# Tuning a minibinder against a LytTR-type domain protein

The target is an HTH LytTR-type domain-containing protein from Limosilactobacillus ingluviei: MQVKIEIDPAATDPVVTIRTATLTPALNQLVTQLQSQTPTLTFFQGDTEYYLDLNEILFFEVSDRRTWAHTATGLYQVKWRLKDLEARLPHHFLRCAKSVILNLHQIYSLTRNLTGCEIHFAHTDKRVFVSRHYYQALRDALAERMN

The starting design is a minibinder of 73 residues: GEEEILRLADRLEERLEADDSPETFLAFAREAKARGKLRMTAPQARFIFRAYFGDLLSEDAKRAFQAFEELAR

The site has three neighboring parts. Binder helix 1 runs from target L114, past R132, H133 and Y134, to K98. Binder helix 3 lies against the target loop around T115 and the strand carrying F129. The binder loop after helix 3 meets target strand residues E61, S63, W68, H70 and L75.

All structures and binding effects here are model predictions, and experiments might show something different. Each design is made from the best one so far, called the reference, and compared with it.

## The binder loop and the patch around target K98

Binder L56 rests against target E61, S63, W68, H70 and L75, and its backbone hydrogen-bonds to E61 and S63. Does the L56V substitution tend to improve or spoil binding?

It is predicted to spoil it, so the starting design remains the reference. Valine keeps the backbone bonds but stops packing against E61 and H70. Elsewhere, binder S58 gains contact with target D64, and binder E13 loses its bond to the backbone of target R132. Valine is probably too short to cover this surface as leucine does.

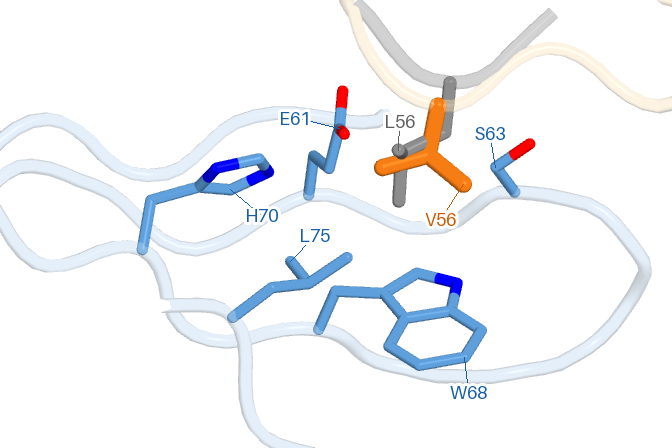
L56V is shown with the old side chain in gray, the new one in orange, and target E61, S63, W68, H70 and L75 in blue. Dashes in these pictures mark polar contacts in a single prediction; only those that persist from model to model count as bonds in the text.

Binder E17, in helix 1, lies against target H133 and Y134, hydrogen-bonds to Y134, and bonds through its backbone to K98. If E17S/L56V, which includes the same loop substitution, were the only difference from the reference, would binding remain the same?

No, predicted binding falls sharply, and the binder can no longer be placed reliably. Since L56V alone costs less, serine probably adds to the damage, perhaps because it cannot reach Y134.

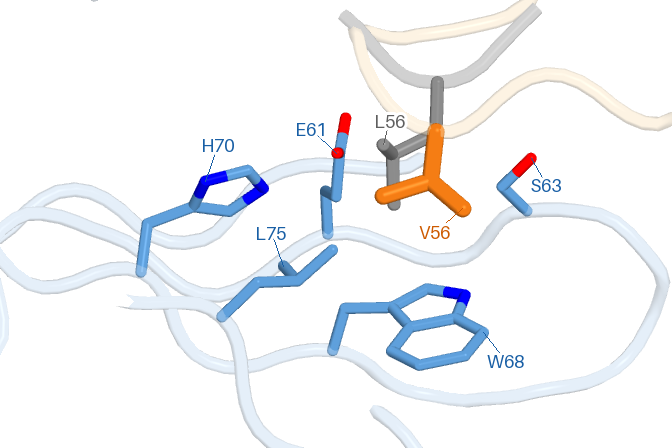
The L56V part of this design is shown with target E61, S63, W68, H70 and L75.

Binder D20 sits in a loop touching target K98, while binder R50, in helix 3, leans on target F129. Is D20Y/R50P bad news for binding?

Yes, modelled binding suffers badly, and no dependable complex emerges. Proline may disrupt helix 3, and tyrosine removes a negative charge beside a lysine, but the two effects cannot be separated.

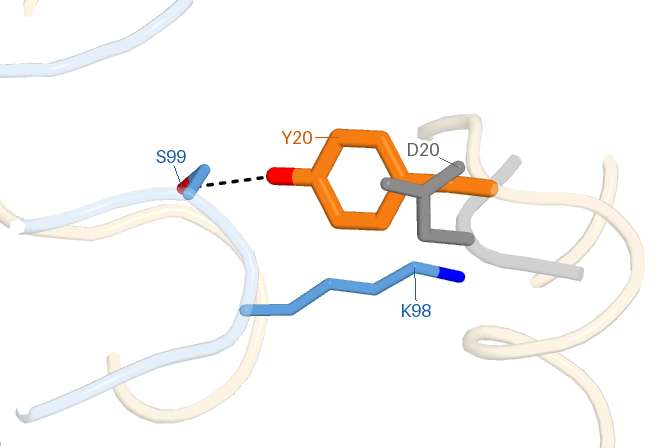
D20Y is shown beside target K98 and S99.

## Along helix 1

Near the start of helix 1, binder E2 touches target L114. If we swap in E2D, does the binder hold onto the target any differently?

Yes, it is predicted to hold on better, and this design becomes the reference. Aspartate keeps both the charge and the L114 contact. Farther away, binder D55 now packs against target F59 and H70, while binder E13 loses its bond to the target R132 backbone. The contacts at position 2 do not themselves explain the gain.

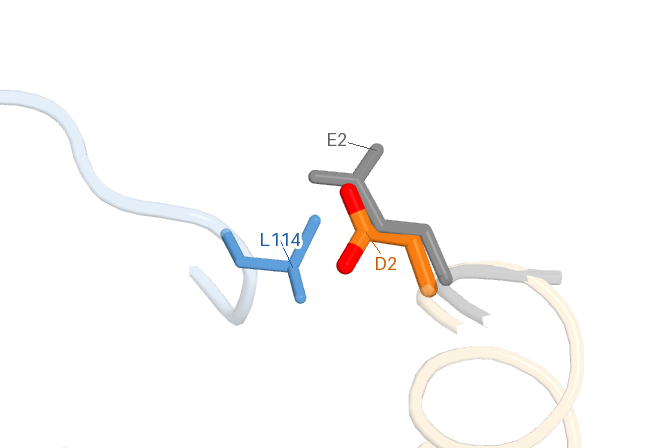
E2D is shown next to target L114.

Binder R15, also in helix 1, makes no lasting contact with the target. Would you expect R15I to help or harm binding?

The prediction is severe harm, with no trustworthy placement of the binder. No lost contact accounts for this. One possibility is that the binder's own fold suffers, since isoleucine removes a charge and, being branched near the backbone, suits a helix less well than arginine.

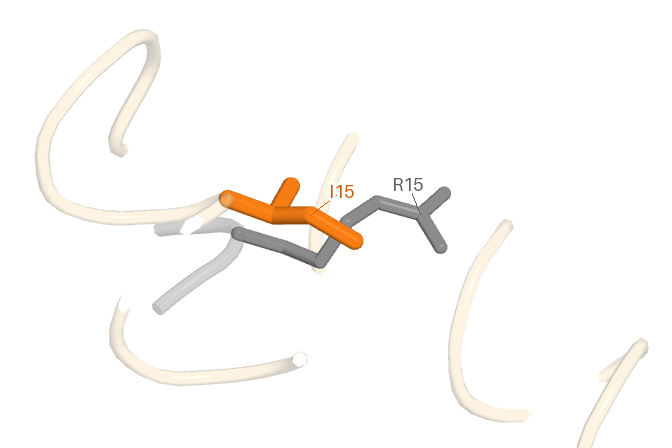
R15I is laid onto the earlier design's pose, with no target residue close enough to draw.

## The target loop at L114 and T115, and the strands around E61

Binder I48, in helix 3, touches target T115, and binder L56 covers the patch around target W68. With I48F/L56H as the only change, would binding stay as it is?

No, it is expected to drop steeply, and the arrangement of the complex becomes uncertain. Both substitutions put rings where branched aliphatic side chains were, and histidine adds polarity. Either could fit poorly.

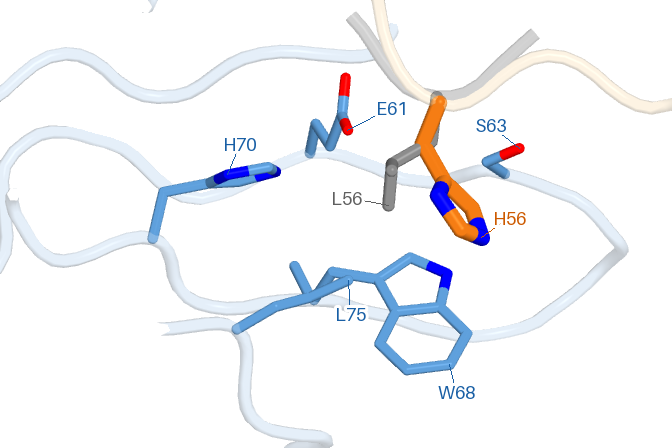
L56H is shown among target E61, S63, W68, H70 and L75.

Binder L16, in helix 1, only grazes target K98, and the backbone of binder Q44, in helix 3, hydrogen-bonds to target T115. Does L16A/Q44N spell trouble?

Yes, computed binding is much weaker, with no clear docking position. Alanine may remove packing that supports helix 1, or asparagine, a poor helix former, may unsettle helix 3. Neither can be singled out.

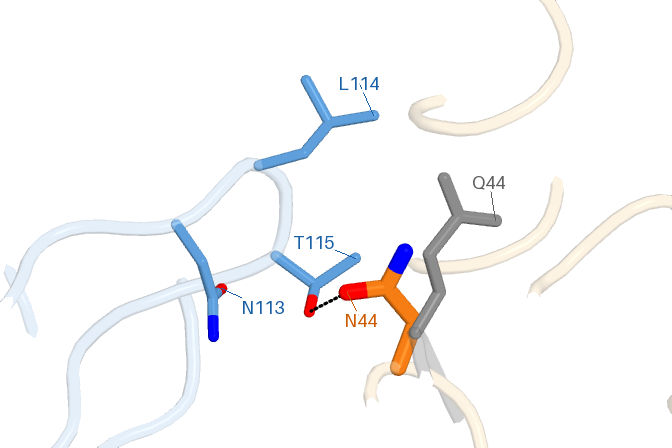
Q44N is shown with target N113, L114 and T115.

In the binder loop, D55 packs against target F59 and H70. Its backbone bonds to target E61, although the two negative side chains lie close together. Does D55A change the binder's grip?

Yes, it loses much of its predicted hold. Alanine keeps the backbone bond and removes the repulsion, but gives up the contacts with F59 and H70. Having a side chain that reaches these rings seems to matter more than relieving the like charges.

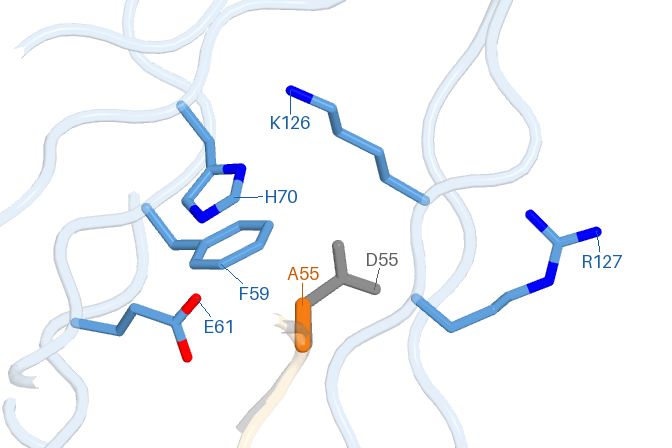
D55A is shown with target F59, E61, H70, K126 and R127.

Back in helix 3, binder I48 rests on target T115. Is I48L likely to strengthen or weaken binding?

It weakens it greatly in the model, which finds no convincing bound arrangement. Leucine matches isoleucine in size and is similarly hydrophobic, so shape is the likely issue, either against T115 or within the binder. That would also fit the earlier design containing I48F.

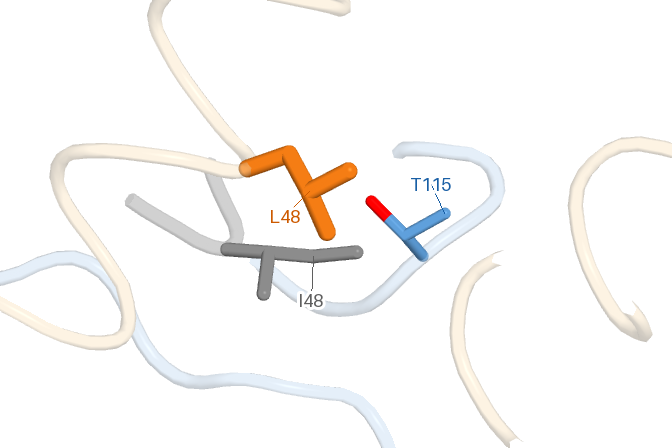
I48L is shown beside target T115.

Binder L6, in helix 1, packs against both target L114 and R132. If L6Q were the sole difference, would binding be unchanged?

No, it is predicted to decrease a great deal, leaving the binder's position unresolved. Leucine offers a nonpolar surface to L114 and to the hydrocarbon stretch of the arginine. A polar amide probably serves poorly there, because burying it costs hydrogen bonds to water.

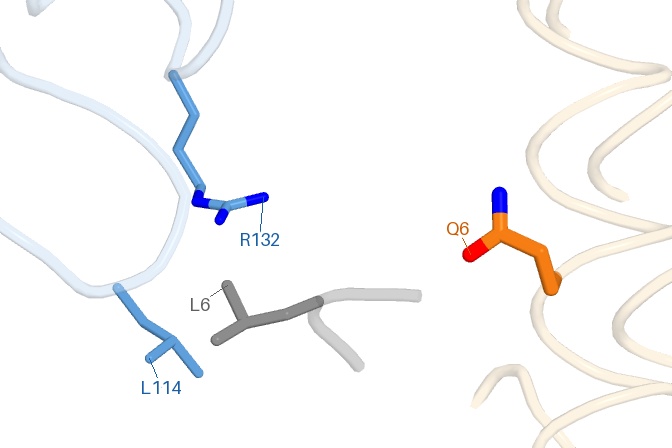
L6Q is laid onto the earlier design's pose, beside target L114 and R132.

The reference still carries only E2D. Its T41, in helix 3, has no persistent target contact, while its D55 touches target F59 and H70 and sits near E61. Is T41I/D55E a setback for binding?

No, predicted binding rises, and both substitutions join the reference. E55 keeps the ring contacts and the backbone bond to E61, adds packing against target K126, and hydrogen-bonds to the backbone of target R127. Its charge no longer crowds E61. Elsewhere, binder E13 regains its bond to the target R132 backbone, and binder Q44 packs against target L114 and T115. Glutamate's extra reach is a plausible cause, though I41, still without a regular target partner, could help indirectly.

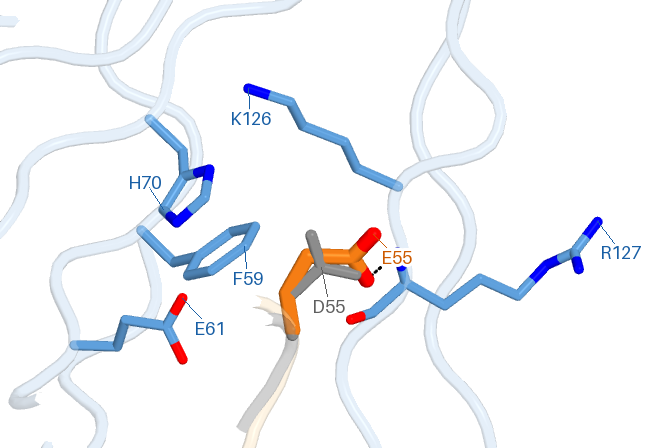
D55E is shown with target F59, E61, H70, K126 and R127.

## The helices across target F129, Y134 and L114

Binder F47, in helix 3, spreads over target N113, T115, G116, C117, F129 and V130. If we put in F47Q, does the binder hold on any differently?

Not really: the modelled hold is about the same, and the reference keeps phenylalanine. Glutamine retains packing only against F129 but forms a hydrogen bond to N113, which may offset the lost surface. A residue with broad contacts can still be replaceable.

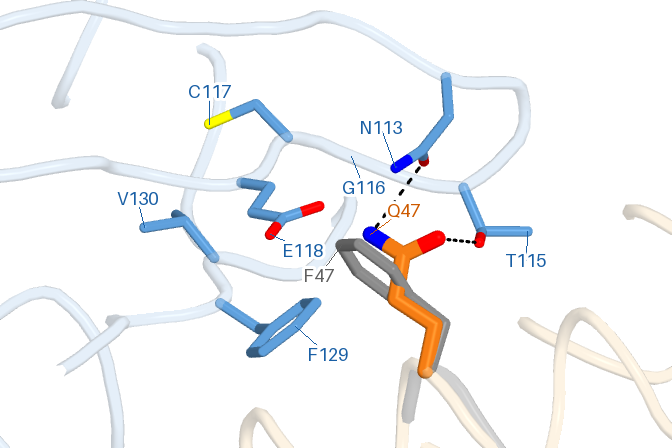
F47Q is shown with target N113, T115, G116, C117, E118, F129 and V130.

Binder E17 engages target K98, H133 and Y134, whereas binder loop residue S58 merely brushes target S63 and D64. Does E17V/S58K tend to improve binding or spoil it?

It is predicted to spoil it badly, and no reliable complex is found. Valine cannot make glutamate's hydrogen bond to Y134, which echoes the design containing E17S. Neither design changes position 17 alone, however, and the lysine may contribute here.

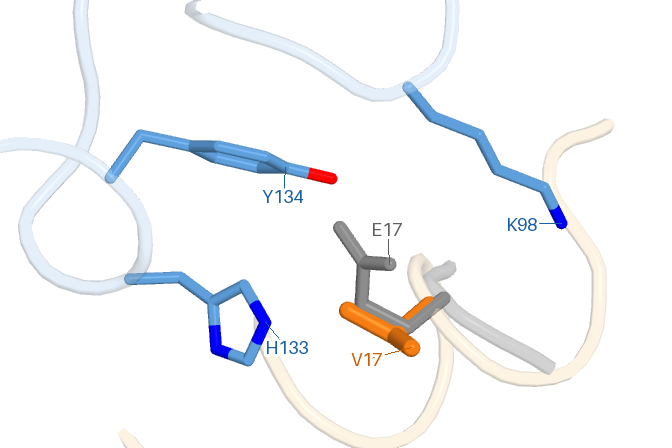
E17V is laid onto the earlier design's pose, near target K98, H133 and Y134.

Binder R50 lies against the ring of target F129. Were R50W the only change, would binding remain the same?

Yes, computed binding is about level, so arginine stays. Tryptophan also packs against F129, suggesting that this contact needs side-chain surface more than positive charge.

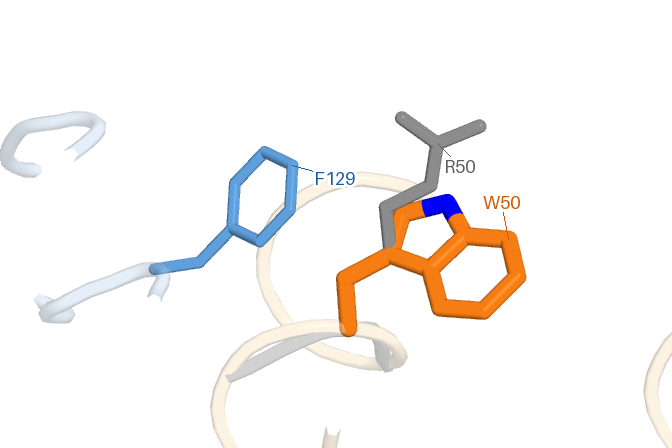
R50W is shown against target F129.

Binder Q44 now touches target L114 and T115 from helix 3. Is Q44S bad for binding?

No, binding is expected to rise, and this design becomes the reference. Serine keeps the T115 contact and gives up L114, so no new interaction explains the gain. A smaller side chain may simply sit more easily beside the target loop.

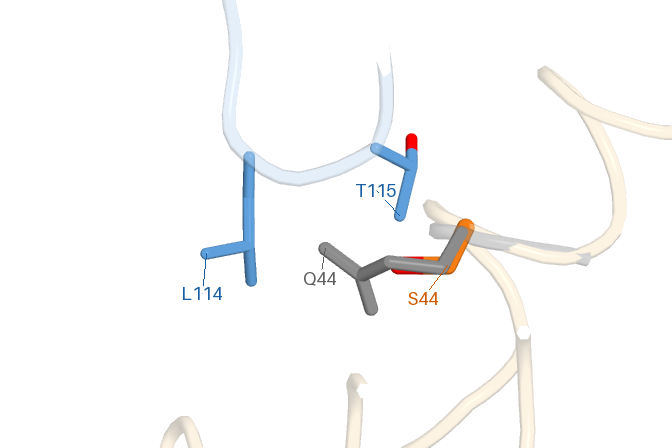
Q44S is shown with target L114 and T115.

In helix 1, binder D2 touches target L114. Does swapping in D2L alter the hold on the target?

Not appreciably, according to the prediction, and aspartate is retained. Leucine also touches L114, but binder I5 loses its own contact with that residue. One hydrophobic contact may just be replacing another.

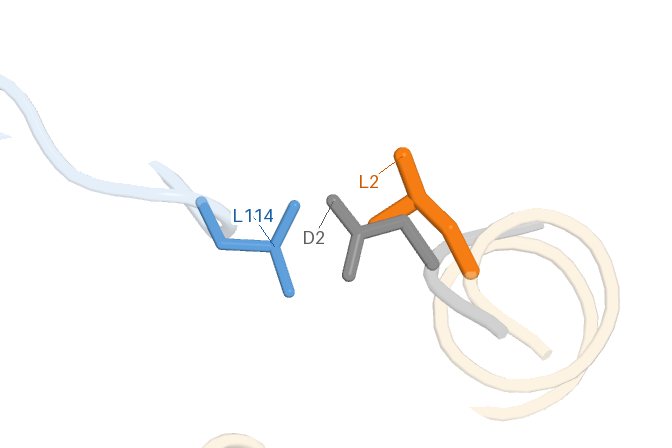
D2L is shown next to target L114.

## The whole interface

The best design overall is E2D/T41I/Q44S/D55E, predicted to bind far better than the start and modelled with confidence: GDEEILRLADRLEERLEADDSPETFLAFAREAKARGKLRMIAPSARFIFRAYFGELLSEDAKRAFQAFEELAR

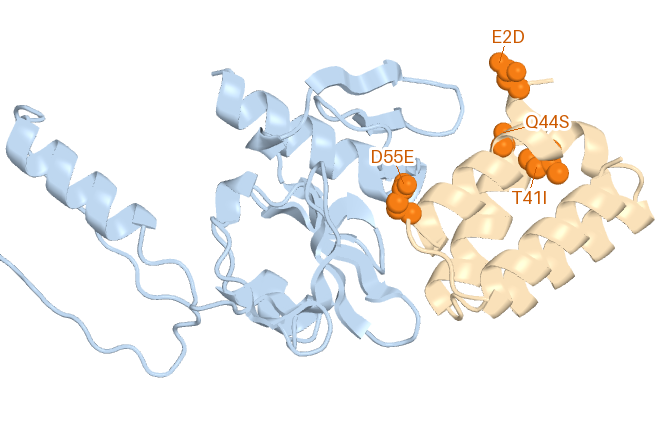
The final complex is shown with the target in pale blue, the binder in pale orange, and side chains that differ from the start as orange spheres.

On helix 1, the predictions favor a nonpolar leucine at binder position 6 against target L114 and R132, and probably glutamate at 17 to reach target Y134. Binder D10 forms a salt bridge with target R132 and binder E13 hydrogen-bonds to target S131, though neither is tested by substitution. At position 2, aspartate is preferred to glutamate, and leucine does about as well as aspartate.

On helix 3, they favor isoleucine at 48 and a small serine at 44, both against target T115. The positions facing target F129 are more tolerant, accepting glutamine at 47 or tryptophan at 50. In the binder loop, they favor leucine at 56 against target W68 and L75, and a side chain at 55 that reaches target F59 and H70. Glutamate, tried together with T41I, does best there.

The predictions argue against trimming binder positions 55 and 56, making 6 polar, reshaping 48 and, less certainly, putting proline in helix 3. They also urge care away from the interface, where replacing R15 with isoleucine is enough to lose much of the modelled binding.